Biochemist: How does an antibody grip a surface where acidic and basic side chains sit right beside leucines? That is the problem at this largely helical site on NusA, a probable transcription termination protein from Halococcus morrhuae.

The target is: MRVTLSDTALRHIALFEDVTGASAVDCLVDDDRVCFLVATGEMSDAIGPDGTTVEQVEERLDKRVSLVENADTAELFVANALAPAVVHNVTISENASTVAYAEVDRADTGVAIGRDGETIETARRLAERQFDIDDIELA

The starting Fv is: VH: EVQLVQSGAEVKKPGSSVKVSCKASGYTFSRYNIGWVRQAPGQGLEWMGHIIPSLGITRYAQKFQGRVTITADESTTTAYMELSGLTSDDTAVYYCAREYYGSGFDYWGQGTTVTVSS VL: EIVLTQSPDFQSVTPKEKVTITCRASQRIGSYLHWYQQKPDQPPKLLIKVADQSISGVPSRFSGSGSGTDFTLTINGLEAEDAGTYYCQQQYETPYTFGPGTKVDIK

This is the structural model for those sequences.
């Protein structure tokens, strides 16, 4: 599936790129938060010293912001989307549906899920949009 | 230099349509959006809609939905706004303006006066 | 739709004095607020984008501030050429809306 960007997502990407100097390839917009899929190698520009650059984006959007680093493979992409959780391995299974099984360090299961499930939900949405992955399961 | 040059003034009868052109030059046409804004005599500014030329995506203010059509032709770097079902309330100066995704309208056409009278 | 209000409606100001124009939005719009100047029989001209960001070719006496619902345009040291009408505009969500304008005249 090709990624379609809404009018709102395009405006938020433009603001993000202007403030950070980094590029975003996708943007998920919710009522209270925005997630940017950041071009590979550009996370430090997006975050800035002590997180000050991404905080400026949050102030200008008046929404919480999360960042995920893009990747060229589904396996690395899923691992990046679950960061900062330690992911040892990702296996893609293609049966009735396409499922990514992420082997997350036992100490980091809570981190991979995130508060109210926000991290795993965001990871699932991005993985579906970018790689047609139907679900992510933690192993 | 960036320029937006609009078609000339028009006098129209109620019930008819008007199509205003906006020829862009001096920049990569597909990288920017074109919005349409009108101003009735002695009044403020009213956004009508916009087009994202690279994607063909249009958005219209609800007030004009069903009466306005905004198009763009990349080969001629020209945007068009057509407004149908004209009434005297549509008498205004119509502007096209360039913008980069929510960063304000940084270049404007000279305006096209449309007068609707019987 | 988002309603913008401006204050004052009109100012008559002595040259070299400071002009302050306020814009208030009916809901939070982050920093998606722009300021324009319009002189008679001319199209609007963008002065300040995204609440407080400067525009190349616009004199430094123009500055913007604010976020959320309350925004301010400041002209620090008004010059005769600054006479005109000033509009705020939001691009937080469609339909994009403008404030009603503030007319500034030279005393």
């Amino acid at each position: 599936m090709r990624v379609t960007l809404s009018d709102t997502a395009l405006r938020h990407i433009a603001l993000f790129e202007d403030v950070t100097g980094a590029s975003a390839v996708d943007c998920l917009v919710d009522d209270d938060r925005v997630c940017f899929l950041v071009a590979t190698g550009e996370m430090s520009d997006a975050i800035g010293p002590d997180g000050t650059t991404v905080e400026q984006v949050e102030e200008r959007l008046d929404k919480r912001v999360s960042l995920v680093e893009n990747a060229d493979t589904a396996e690395l992409f899923v691992a990046n989307a679950l960061a900062p959780a330690v992911v040892h391995n990702v296996t893609i299974s293609e049966n009735a549906s396409t499922v990514a099984y992420a082997e997350v360090d036992r100490a980091d299961t809570g981190v991979a899920i995130g508060r109210d499930g926000e991290t795993i939900e965001t990871a699932r949405r991005l993985a579906e949009r970018q790689f047609d992955i139907d679900d992510i399961e933690l192993a | 230099e960036v320029q937006l040059v609009q078609s000339g003034a028009e006098v129209k009868k109620p019930g008819s349509s008007v199509k205003v052109s906006c020829k862009a030059s001096g920049y990569t046409f597909s990288r920017y959006n074109i919005g349409w804004v009108r101003q009735a005599p002695g009044q403020g500014l009213e956004w009508m809609g916009h087009i994202i030329p690279s994607l063909g995506i249009t958005r219209y203010a609800q007030k004009f939905q069903g009466r306005v059509t905004i198009t763009a032709d990349e080969s001629t770097t020209t945007a068009y706004m057509e407004l149908s079902g004209l009434t005297s309330d549509d008498t205004a100066v119509y502007y096209c303006a360039r913008e980069y995704y929510g960063s304000g309208f940084d270049y404007w056409g000279q305006g096209t006066t449309v007068t609707v009278s019987s | 739709e988002i309603v913008l209000t401006q204050s004052p409606d009109f100012q008559s100001v002595t040259p070299k004095e400071k002009v302050t124009i306020t814009c208030r939005a009916s809901q939070r719009i982050g920093s998606y607020l722009h300021w324009y100047q319009q002189k008679p029989d001319q199209p609007p001209k963008l002065l300040i984008k995204v609440a407080d960001q400067s525009i190349s070719g616009v004199p430094s006496r123009f500055s913007g501030s604010g976020s959320g619902t309350d925004f301010t345009l400041t002209i620090n040291g008004l010059e005769a050429e600054d006479a005109g009408t000033y509009y705020c505009q939001q691009q937080y969500e469609t339909p994009y809306t403008f404030g009603p304008g503030t007319k500034v005249d030279i005393k």

Structural biologist: Burying a charge costs it its water, so polar groups need partners while nonpolar ones need cover. All structures and binding effects here are predictions, and experiments might show otherwise. H: and L: mark the heavy and light chains, and target residues have no prefix. Numbering runs sequentially along each chain.

Biochemist: In CDR-H2, H:His50 hydrogen-bonds to Asp7. Suppose someone swaps in H:His50Trp. Would that be an upgrade for binding?

Structural biologist: No, a large predicted downgrade. No reliable binding geometry emerges, so I can only suggest that the double ring is too bulky to sit beside Asp7.

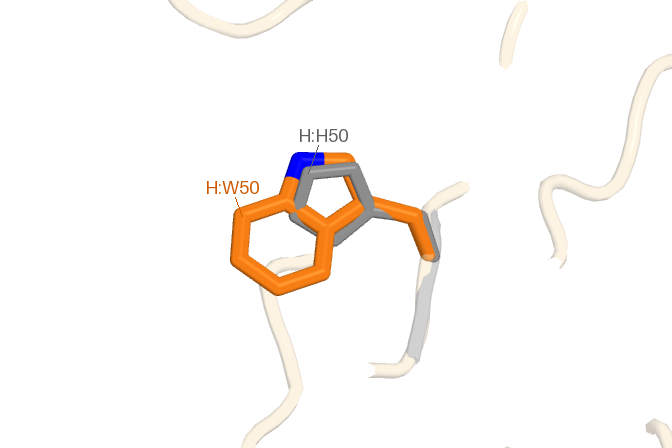
H:His50Trp with the parent overlaid on the variant, old side chain gray and new orange; target residues, blue in these close-ups, are too distant to appear. Each close-up shows one of several predicted models, with close polar atoms joined by dashes; the description keeps to bonds found in a majority of the models.

Biochemist: L:Asp52, in CDR-L2, forms a salt bridge with Arg60. Is L:Asp52Thr worth synthesizing if my goal is tighter binding?

Structural biologist: No, it is predicted to bind far worse. Its placement is uncertain, but neutral threonine cannot form that salt bridge, which is the likely cost.

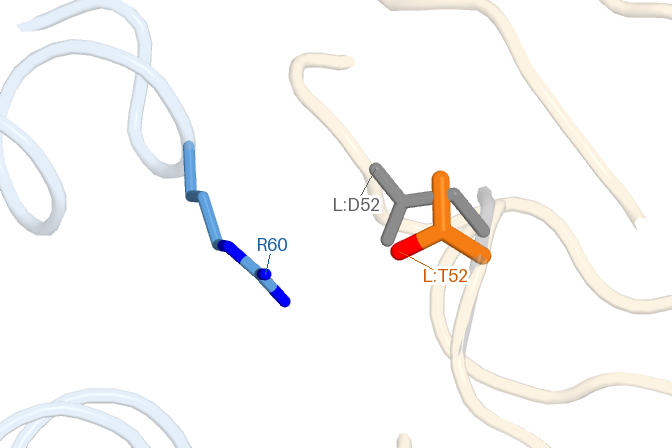
L:Asp52Thr with target Arg60.

Biochemist: Back to the histidine bonded to Asp7: does H:His50Tyr hold onto the target as well as before?

Structural biologist: Yes, and far better in the predictions, so it becomes the parent, the design that further substitutions build on. Tyrosine also hydrogen-bonds to Asp7. Its hydroxyl may meet the carboxylate with better reach and angle than the ring nitrogens of histidine or tryptophan allow.

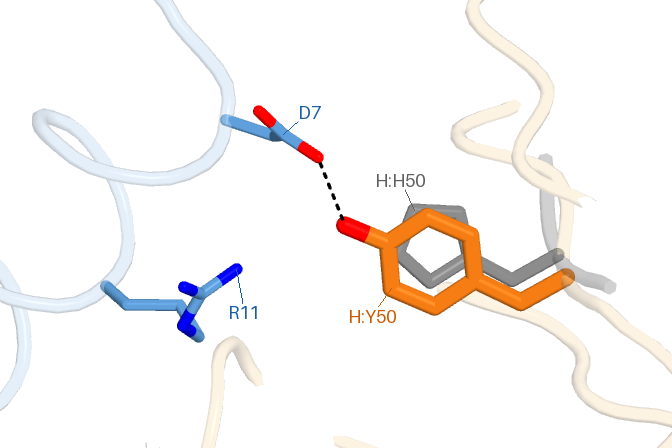
H:His50Tyr with target Asp7 and Arg11.

Biochemist: H:Tyr101, in CDR-H3, rests against Leu10 and Arg11. Explain briefly how H:Tyr101Ala changes binding.

Structural biologist: It sharply erodes predicted binding, leaving no dependable arrangement of the complex. A methyl group probably cannot cover the leucine and the arginine's hydrocarbon stem as a ring does.

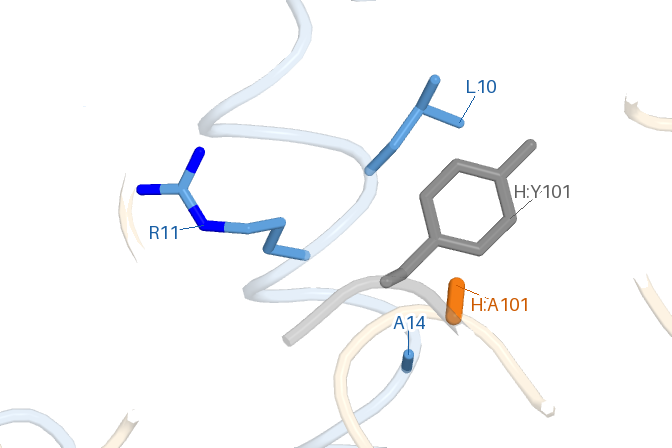
H:Tyr101Ala with target Leu10, Arg11 and Ala14.

Biochemist: H:Tyr101Asn replaces that same ring with an amide. Before I put it on the order sheet, does it hurt binding?

Structural biologist: Yes, modelled binding suffers badly, and the contacts are again unresolved. Together with alanine, this suggests that the position needs a broad packing surface, which a small polar group cannot supply.

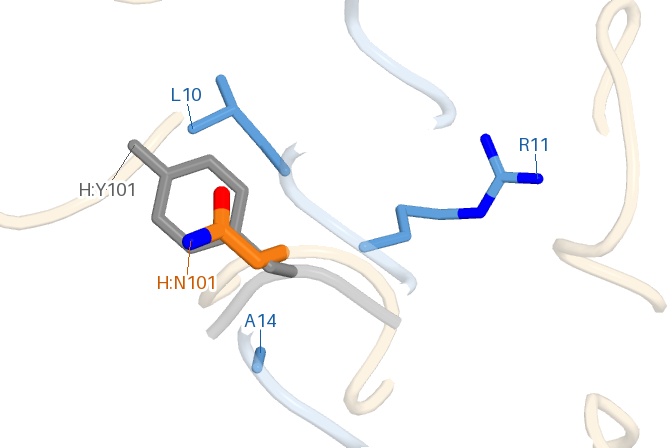
H:Tyr101Asn with target Leu10, Arg11 and Ala14.

Biochemist: H:Ile57, in CDR-H2, has no consistent contact with the target. Pick the word for H:Ile57Pro binding: stronger or weaker?

Structural biologist: Weaker by a wide margin, as computed, with no trustworthy placement. Lost contacts don't explain it. Proline restricts the backbone and removes its amide hydrogen, so it may distort the loop.

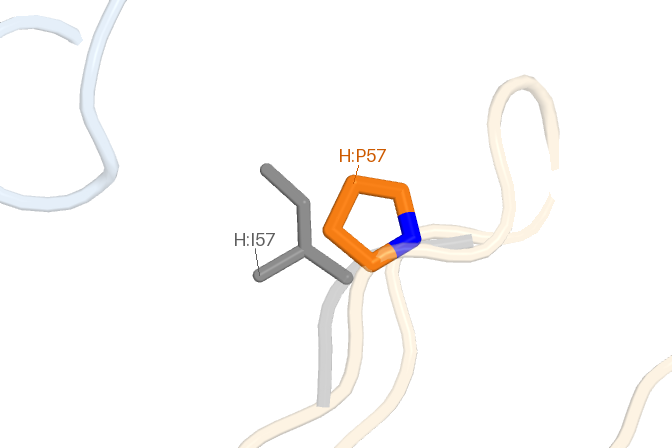
H:Ile57Pro, with no target residue near enough to draw.

Biochemist: Suppose that isoleucine takes the substitution H:Ile57Trp. Would that be an upgrade?

Structural biologist: No, a predicted downgrade, although tryptophan now lies against Thr4, Leu5 and Ser6. Covering this rather polar loop may cost more in lost hydration than the packing repays. Touching more of the target need not help.

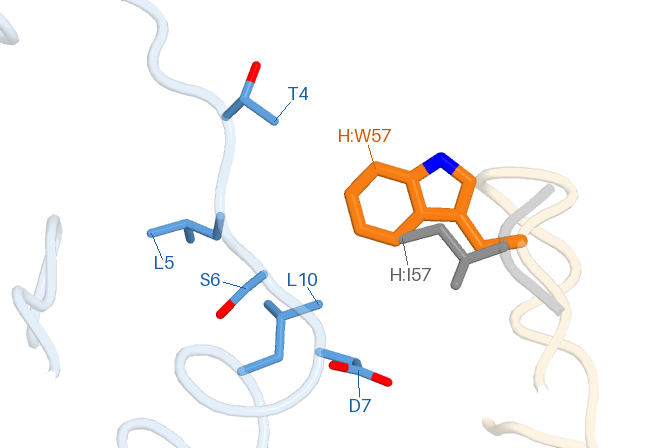
H:Ile57Trp with target Thr4, Leu5, Ser6, Asp7 and Leu10.

Biochemist: L:Gln91, in CDR-L3, hydrogen-bonds to Arg11 through its own backbone. Is L:Gln91Glu worth making for tighter binding?

Structural biologist: No, it is expected to bind far worse, and it finds no convincing position on the target. An acid near arginine sounds attractive, but the parent's bond uses the main chain. The new charge may instead be buried without a partner.

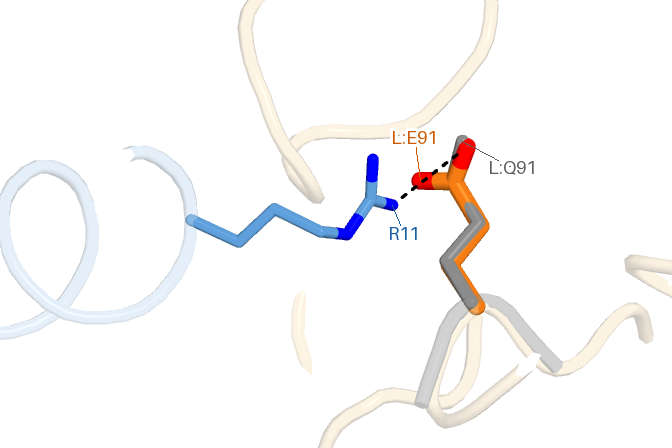
L:Gln91Glu with target Arg11.

Biochemist: The parent still has H:Ile57, with no steady contact. Does H:Ile57Arg hold on as well?

Structural biologist: Yes, and even better by prediction, making it the new parent. Arginine hydrogen-bonds to the Leu5 backbone and forms a salt bridge with Asp7. Unlike tryptophan's packing, this gives polar groups partners, which probably explains the gain. Elsewhere, L:Tyr32 gains packing against Arg11, while L:Arg28 loses its packing against Asp62 and L:Gln53 its hydrogen bond to Asp18.

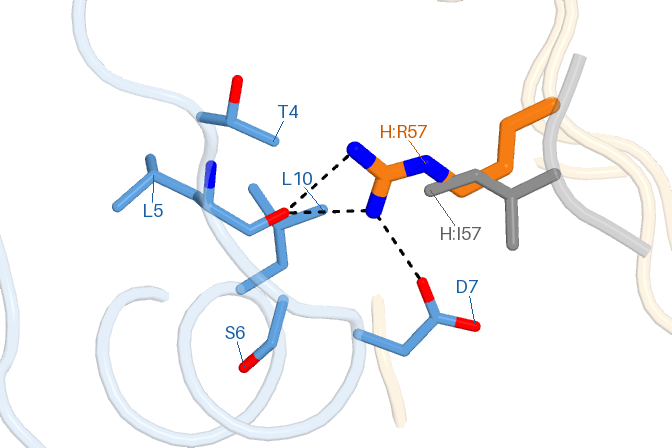
H:Ile57Arg with target Thr4, Leu5, Ser6, Asp7 and Leu10.

Biochemist: L:Asp52Asn turns the acid paired with Arg60 into an amide. How does binding change?

Structural biologist: It erodes severely in the predictions, and the bound geometry is unclear. Asparagine keeps roughly aspartate's shape, so this and the threonine variant both point to the negative charge as what matters.

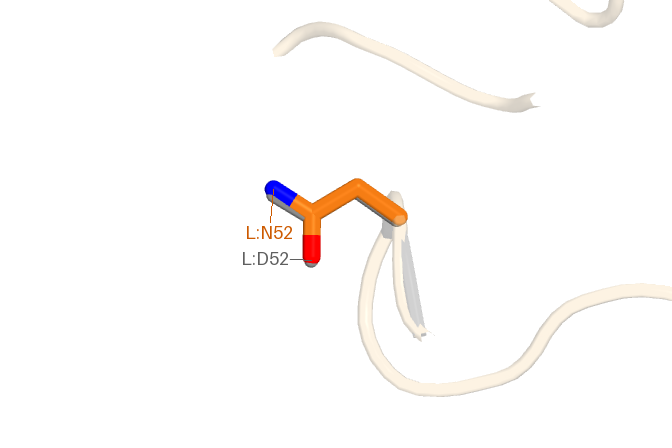
L:Asp52Asn with the parent overlaid on the variant and no target residue near enough to draw.

Biochemist: H:Leu55, in CDR-H2, only grazes Leu10. Before I order H:Leu55Val, does it hurt binding?

Structural biologist: Yes, computed binding suffers greatly, with no settled fit to inspect. So light a contact hardly explains so large an effect. Valine is shorter and branches nearer the backbone, which might alter the loop's shape.

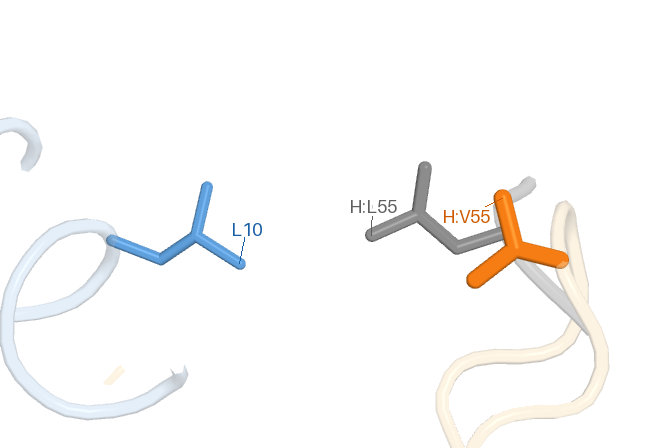
H:Leu55Val with target Leu10.

Biochemist: L:Glu93, in CDR-L3, just brushes Arg11. Which word fits L:Glu93Met: stronger or weaker?

Structural biologist: Much weaker, as modelled. The antibody sits differently, with methionine making glancing contact with Thr4 and Asp7. Glutamate's attraction to Arg11 may help orient the parent, though the contacts alone don't establish that.

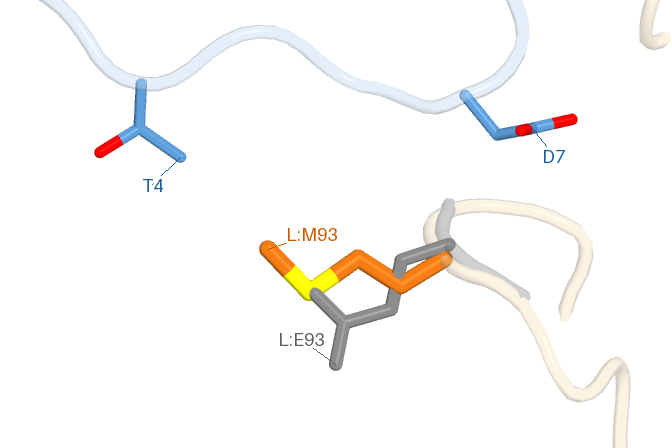
L:Glu93Met with target Thr4 and Asp7, the parent overlaid on the variant.

Biochemist: L:Val50, in CDR-L2, makes a backbone hydrogen bond to Arg60. Would swapping in L:Val50Tyr be an upgrade?

Structural biologist: Yes, a predicted upgrade, and it becomes the parent. The backbone bond stays, and the ring settles against Leu15 and Asp18, probably covering helix surface that valine cannot reach. Around it, L:Lys49 gains a salt bridge to Asp18, L:Gln53 recovers its hydrogen bond to Asp18, and L:Tyr32 adds one to the His12 backbone.

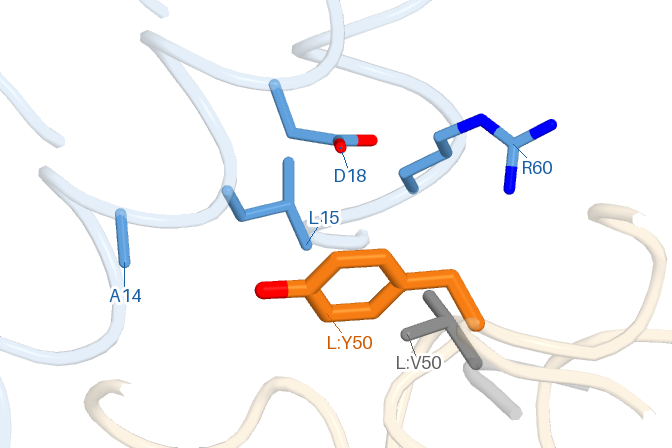
L:Val50Tyr with target Ala14, Leu15, Asp18 and Arg60.

Biochemist: With that tyrosine contacting Leu15, Asp18 and Arg60, is L:Tyr50Glu worth synthesizing for tighter binding?

Structural biologist: No, it is predicted to bind far worse, and its contacts can't be assigned with confidence. Glutamate gives up the ring and may repel Asp18 and L:Asp52, outweighing any attraction to Arg60.

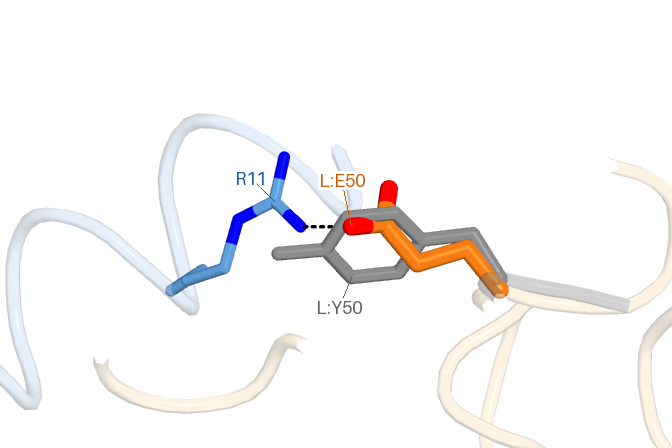
L:Tyr50Glu with target Arg11, the parent overlaid on the variant.

Biochemist: Which variant ranks highest overall?

Structural biologist: The one carrying H:His50Tyr, H:Ile57Arg and L:Val50Tyr. Its predicted binding is far better than the starting design's, and its interface is modelled with confidence.

Its sequence is: VH: EVQLVQSGAEVKKPGSSVKVSCKASGYTFSRYNIGWVRQAPGQGLEWMGYIIPSLGRTRYAQKFQGRVTITADESTTTAYMELSGLTSDDTAVYYCAREYYGSGFDYWGQGTTVTVSS VL: EIVLTQSPDFQSVTPKEKVTITCRASQRIGSYLHWYQQKPDQPPKLLIKYADQSISGVPSRFSGSGSGTDFTLTINGLEAEDAGTYYCQQQYETPYTFGPGTKVDIK

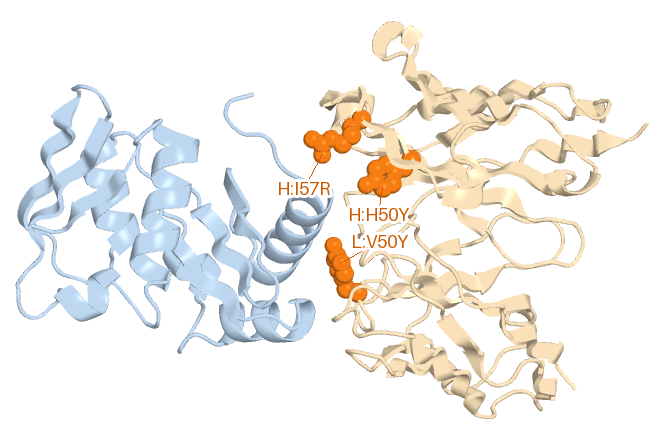
The final complex, target pale blue and binder pale orange, with side chains that differ from the start as orange spheres.

Biochemist: So what does this target want from a binder?

Structural biologist: The predictions favor partners for its charges and aromatic cover between them. Asp7 takes a tyrosine hydroxyl from H:Tyr50 and positive charge from H:Arg57 and H:Arg59. Arg60 pairs with the acid L:Asp52, Asp62 with L:Arg28, and Asp18 with L:Lys49 and L:Gln53. Arg11 hydrogen-bonds to L:Tyr96 and the backbones of L:Gln91 and L:Tyr92. Rings cover the helix: H:Tyr101 over Leu10 and Arg11, H:Tyr100 over Ala14, L:Tyr32 around His12 and Leu15, and L:Tyr50 over Leu15 and Asp18.

They disfavor shrinking H:Tyr101, neutralizing L:Asp52, tryptophan in place of H:Tyr50, tryptophan or proline in place of H:Arg57, and glutamate in place of L:Tyr50 or L:Gln91. They also favor keeping H:Leu55 and L:Glu93, however lightly those two touch the target.